The target, a leucine-binding protein domain-containing protein from Burkholderiales, poses a mixed chemical problem: its largely helical site intersperses aromatic and aliphatic side chains with charged ones. A binder has to cover the nonpolar surface without leaving buried charges unpaired. All structures and binding effects described here were computed, not measured.

Target sequence: MRSFQTIVRRVKASRKSINSIKAAREFGIDKSMKVVAMHLYINDVHSLGLNVAQDLYMTDGWYWDLNDQTRAWSKKYFARMKKMPSLLQAADYSAAMHYLNAVKAINSDDGDKVMAQMKATRINDMFAKNGYIRQDGRMVHDMYFMQVKKPSESKYPWDYYKLVEVIPGEKAAATKAESKCALWK

Starting sequence of the 63-residue, three-helix minibinder: YFNEDDVFDLLDKLNKFYDAAAEDDDEDGKKKAKKNFKDILKYMKKKFGKTGPLLIDLMAAFQ

The predicted pose of the binder on its target:
Amino acid sequence: MRSFQTIVRRVKASRKSINSIKAAREFGIDKSMKVVAMHLYINDVHSLGLNVAQDLYMTDGWYWDLNDQTRAWSKKYFARMKKMPSLLQAADYSAAMHYLNAVKAINSDDGDKVMAQMKATRINDMFAKNGYIRQDGRMVHDMYFMQVKKPSESKYPWDYYKLVEVIPGEKAAATKAESKCALWK
Amino acid sequence: YFNEDDVFDLLDKLNKFYDAAAEDDDEDGKKKAKKNFKDILKYMKKKFGKTGPLLIDLMAAFQ
């Protein structure tokens, strides 16, 4: 139940972020400071368009254009689903596969046994490299500090982000959640 | 137990839920989001076993 509410909150916050960004651009509030988006998915950037979304900073757990593996999976996803995947879809796919692979590996769907197997097995797929689930349930994976491209920097459809810094999963997990976001300047 | 198509079918149901949740500013939207979530839990239990709630927790943790 709480995980459901967490997911709902994230999706609703994304909608509110779109409206806040539009307002900030309309009134020019953001001209004297860097703007950091807290809850912005790539489909939100697509809806805003680069004229509005350019130069925004964000930290995201996944981007379709990070490497050959993320690109290959994104192509497969798009062929089936007819939409570009965001962090949401990549994370959900990886979580589902990790769960189901654990069930297959131990030939059991007993919750405690499956959980133990998932915590004992590293995640190496289209979502994470050497990711893992801590005993407290947190999933450790790299995070990506990125900036939305200017229209002149975008060379093909969905070419929206440039990578500023990779935040190793161990560092990202070591910080408190409320301190991950860049302060408004 | 499963194939990749089952996972993509799950993702399709989740996408419909996400779209409904983003637009649930009125009672019709809230009702639709609740129905979509119940359908997802039923689908997970049917296809992936009775530990469906565990998968929701895992997805939240990965996101």

Each variant was compared with the parent sequence, meaning the best design up to that point. Mutations always refer to the binder.

With A22V/F62I in the sequence, predicted affinity was much lower. Binder Phe62, in the third helix, had filled a pocket formed by target Ala91, Ser94, Ala95, His98, Ile123, Phe127, Ile133 and Met139. Isoleucine kept the backbone hydrogen bond to target His141 but lost Ser94, His98, Ile123 and Ile133. An underfilled pocket probably outweighed the closer packing of binder Val22 on target Val11 and Arg15.

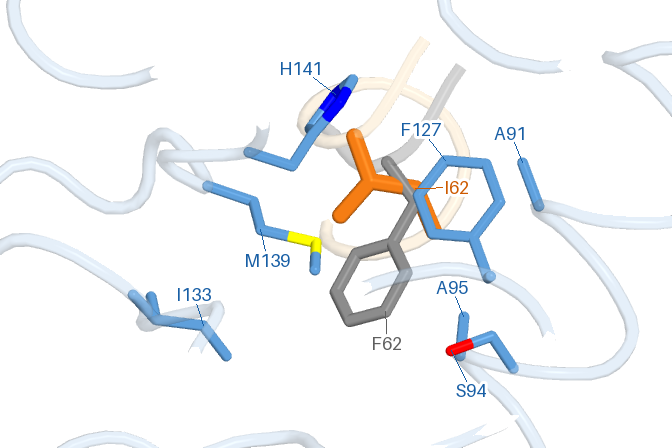
F62I near target Ala95, Phe127, Ile133 and Met139, with the old side chain gray, the new one orange and target residues blue. The close-ups each come from a single predicted structure, whose polar contacts are dashed; the text goes by what most predictions agree on, which may be fewer bonds.

As a result of E4I/D24A, computed affinity increased. In the binder's first helix, Ile4 exchanged glutamate's salt bridge to target Lys76 and hydrogen bond to Tyr93 for packing on Tyr93 and Met97, plausibly a better match for these bulky neighbors. Binder loop residue Ala24 hydrogen-bonded to target Lys12 through its backbone, while binder Asp25 took over the salt bridge. Both mutations were carried forward, their separate contributions unresolved.

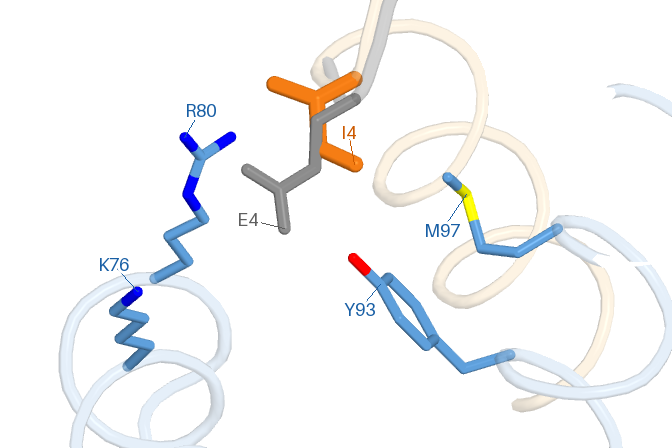
E4I with target Lys76, Arg80, Tyr93 and Met97.

Compared with the new parent sequence, F37D/K50R/L55R/L58R produced far looser predicted binding. Binder Asp37 lost phenylalanine's packing on target Phe4, while Arg50 stayed against target Asp109. In the third helix, Leu55 and Leu58 had together covered target Ala95, Ala96, Tyr99 and Met118; both arginines left this patch, Arg58 reaching target Met1 instead. Placing charges against nonpolar surface was the likely cost.

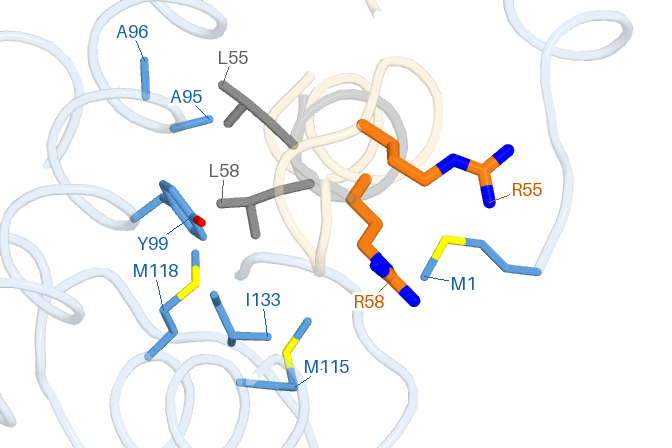
L55R and L58R with target Met1, Ala95, Ala96, Tyr99 and Met118.

Swapping in I4V/L11A/M59R/A60L gave a much weaker binder in the model. Binder Val4 no longer reached target Met97, and Ala11 only grazed a surface where leucine had packed on target Tyr77, Asp92 and Tyr93. Binder Arg59 formed a salt bridge with target Asp92 but lost Ala95, and Leu60 traded a backbone hydrogen bond to target Arg10 for packing on Arg2. The new ion pair apparently could not offset these losses.

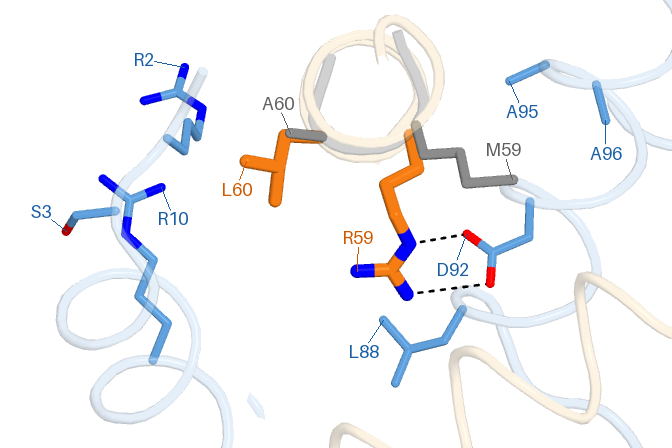
M59R and A60L with target Arg2, Arg10, Asp92 and Ala95.

After L11P/Q63E, the binder showed a large loss in predicted affinity. No reliable bound arrangement emerged, so the explanation rests on the parent's contacts. Proline probably disrupted the first helix where Leu11 had met target Tyr77 and Tyr93. The binder's terminal Gln63 had hydrogen-bonded to target Arg10 and Asp92, and glutamate might have been repelled by the latter.

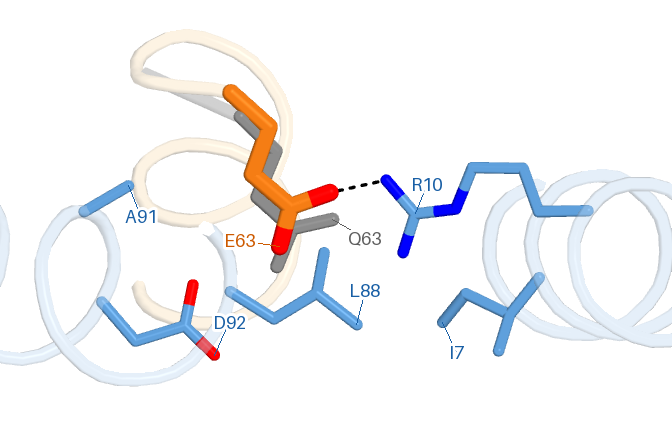
Q63E with target Arg10, Leu88 and Asp92.

Once E23A/D25Q was introduced, expected affinity was essentially unchanged. Binder Glu23 and Asp25, at the end of the first helix and in the following loop, had formed salt bridges with target Arg15, and Asp25 also with Lys12. Neither replacement held a steady contact, suggesting that these ion pairs contributed little. The parent sequence was retained.

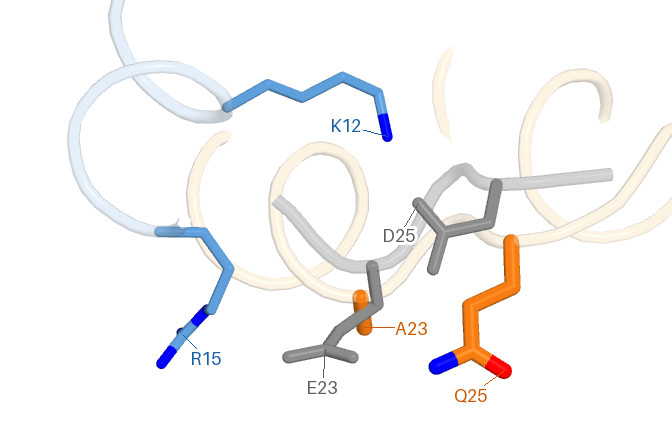
E23A and D25Q with target Lys12 and Arg15.

With D12E/D19V, computed affinity held. Binder Glu12 packed on target Met81 as aspartate had, while Val19 lost only a glancing contact with target Lys83. Neither first-helix mutation altered the interface much, and neither was kept.

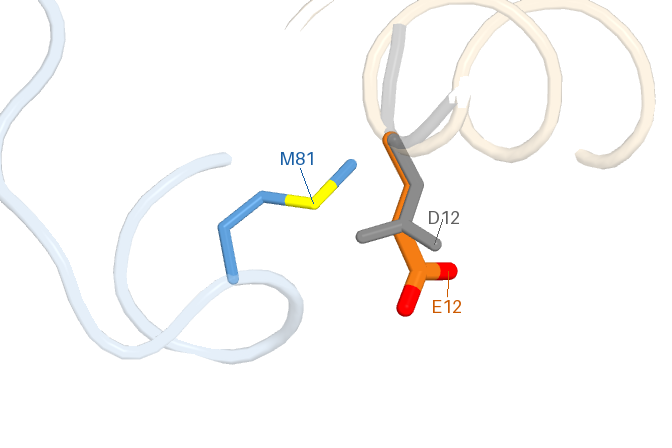
D12E beside target Met81.

F8W/L11I/T51G/L54M produced tighter predicted binding than the parent sequence. The larger ring of binder Trp8 kept target Tyr77, Arg80 and Tyr93, added Trp73 and Lys76, and gave up Met81. Binder Ile11 picked up Met81 in place of Tyr77. In the third helix, Gly51 lost threonine's hydrogen bonds to target Tyr99 but made a backbone-to-backbone bond with Asp109. Binder Met54 packed on target Tyr99, Gly111, Val114 and Met115, where leucine had only brushed Gly111. Fuller coverage of both patches may explain the gain, though no mutation was isolated. All four entered the parent sequence.

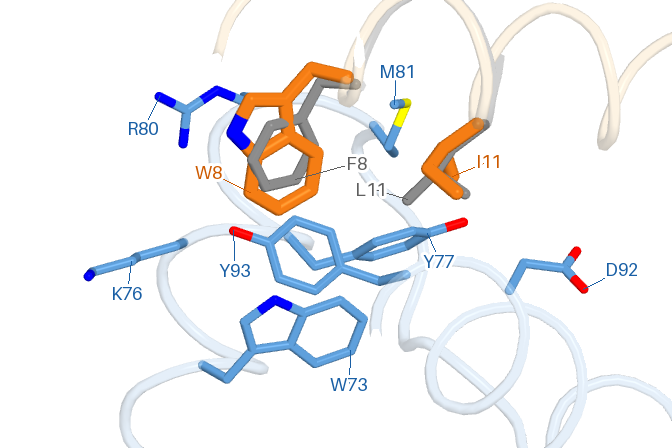
F8W and L11I with target Trp73, Lys76, Tyr77, Arg80, Met81 and Tyr93.

Substituting L58I/A60V left the modelled binding much like that of the updated parent sequence. Binder Ile58 preserved packing on target Met115 and Met118 and added Ala95. Binder Val60 packed on target Ser3 and Ile7 and made a backbone hydrogen bond to Arg10, which alanine had scarcely touched. These extra contacts brought no evident benefit, and the pair was dropped.

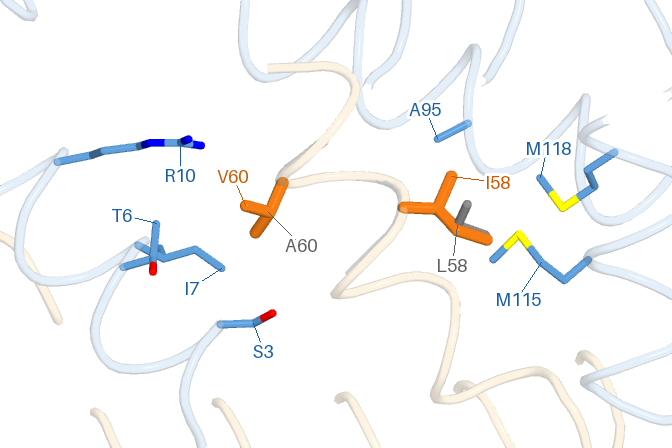
L58I and A60V with target Ser3, Ile7, Arg10, Ala95, Met115 and Met118.

After F2Y/D5E, the binder showed parity in predicted affinity with the parent sequence. Binder Tyr2 lay on target Met97 and Leu100 just as phenylalanine had. The longer Glu5 reached target Arg80, but this salt bridge perhaps gained little in competition with water. Neither mutation was adopted.

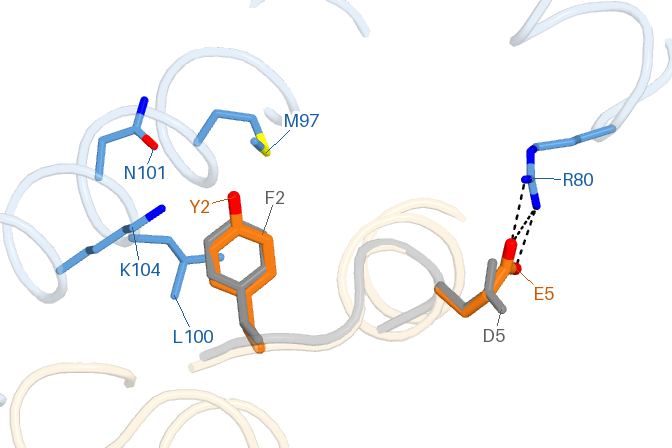
F2Y and D5E with target Arg80, Met97 and Leu100.

With A21D/A24I/F37K/A60D in place, computed affinity was lower. Binder Asp21 put a charge against target Val8, Ile24 lost the backbone hydrogen bond to target Lys12, and Lys37, in the second helix, kept target Phe4 but lost Met1. Binder Asp60 paired with target Arg10 while also lying against Ser3, Thr6 and Ile7. The cost of stripping water from charges near nonpolar residues may have exceeded the value of that salt bridge.

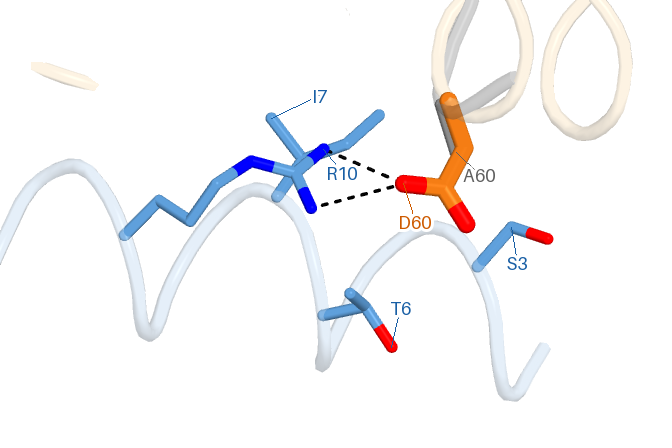
A60D with target Ser3, Thr6, Ile7 and Arg10.

As a result of K50Y/G52V/L55Y/I56S, predicted affinity decreased sharply. Binder Tyr50 retained a backbone hydrogen bond to target Asp109, but Val52 lost glycine's bond to target Tyr99, and the bond from binder Gly51 to Asp109 also disappeared. Binder Tyr55 added packing on target Ala95 and a hydrogen bond to the Ala96 backbone, whereas Ser56 gave up most of isoleucine's contact with target Ser3 and Ile7. Crowding at the start of the third helix and lost nonpolar packing were both plausible causes.

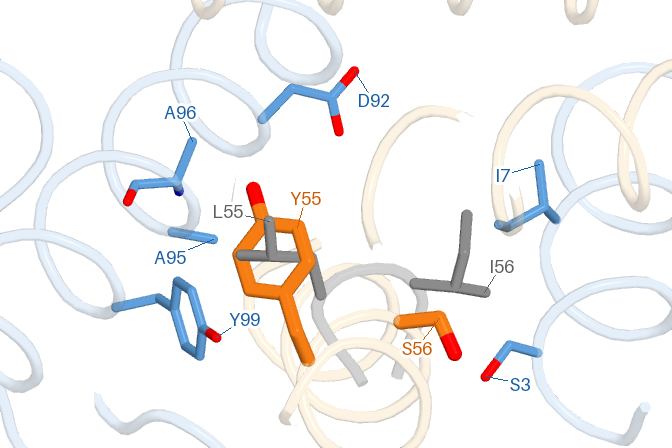
L55Y and I56S with target Ser3, Ile7, Ala95, Ala96 and Tyr99.

D12E/A60V produced modelled binding equivalent to that of the parent sequence and was not retained. Binder Glu12 again rested on target Met81. Binder Val60 gained packing on target Ser3, Thr6 and Ile7 and the backbone bond to Arg10, while binder Leu58 lost target Met115, so the changes may have offset each other.

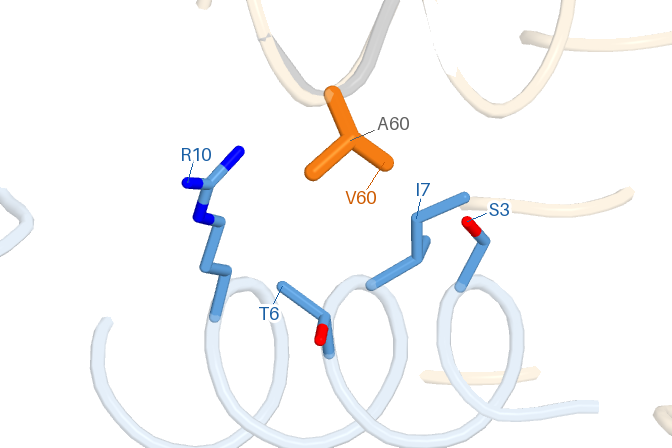
A60V with target Ser3, Thr6, Ile7 and Arg10.

With M59I/A60V swapped in, the variant was predicted to bind about as well as the parent sequence, which stayed in place. Binder Ile59 packed on target Asp92 as methionine had, and Val60 again met target Ser3, Ile7 and Arg10. Binder Met54 and Leu58 lost target Val114 and Met115, respectively. Valine at position 60 thus appeared tolerated, without a clear advantage.

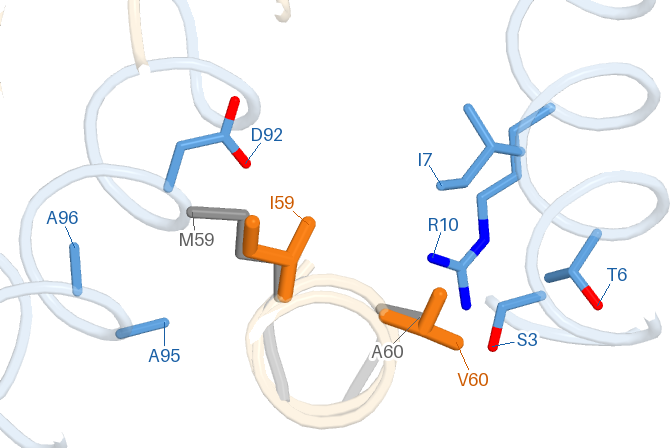
M59I and A60V with target Ser3, Ile7, Arg10 and Asp92.

After A24D/F37Y, the binder showed a loss in computed affinity. The restored binder Asp24 hardly touched target Lys12, forming neither its original salt bridge nor alanine's backbone hydrogen bond. Binder Tyr37 still packed on target Met1 and Phe4, but binder Phe17 and Lys34 lost target Ile7 and Phe4, respectively. These modest shifts did not identify which mutation was responsible.

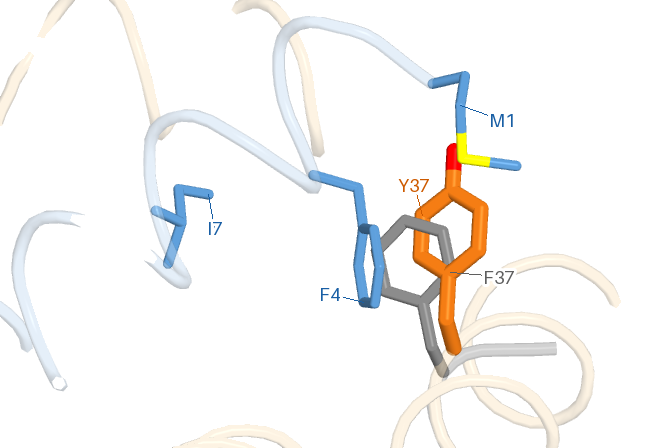
F37Y with target Met1, Phe4 and Ile7.

The best design overall carried E4I/F8W/L11I/D24A/T51G/L54M. It was predicted to bind more tightly than the starting sequence, with a confidently modelled interface.

Final sequence: YFNIDDVWDLIDKLNKFYDAAAEADDEDGKKKAKKNFKDILKYMKKKFGKGGPMLIDLMAAFQ

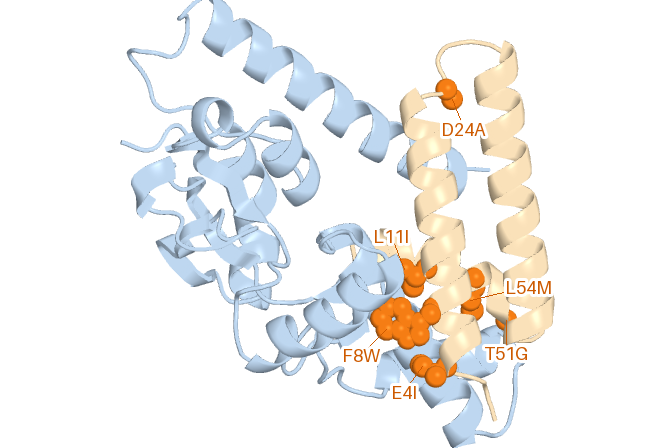
The final complex, with the target pale blue, the binder pale orange and side chains that differ from the start as orange spheres.

The predictions favored broad nonpolar coverage, although every inference came from grouped mutations. On the binder's first helix, this meant isoleucine at position 4 against target Met97, a large aromatic at 8 against Trp73, Tyr77 and Tyr93, and a sizeable aliphatic residue at 11. On the third helix, it meant methionine at 54 and aliphatic residues at 55, 56 and 58, covering target Ile7, Ala96, Tyr99, Met115 and Met118, with phenylalanine at 62 filling the pocket by Phe127 and Ile133. The favored design also kept Phe37 against target Phe4, small residues at 24, 51 and 52 making backbone hydrogen bonds, and Gln63 linking target Arg10 and Asp92.

Salt bridges from binder positions 5, 23 and 25 made little predicted difference. The models argued against putting charges on the nonpolar patches, shrinking the side chains that fill them, adding bulk at the start of the third helix, or placing proline within the first.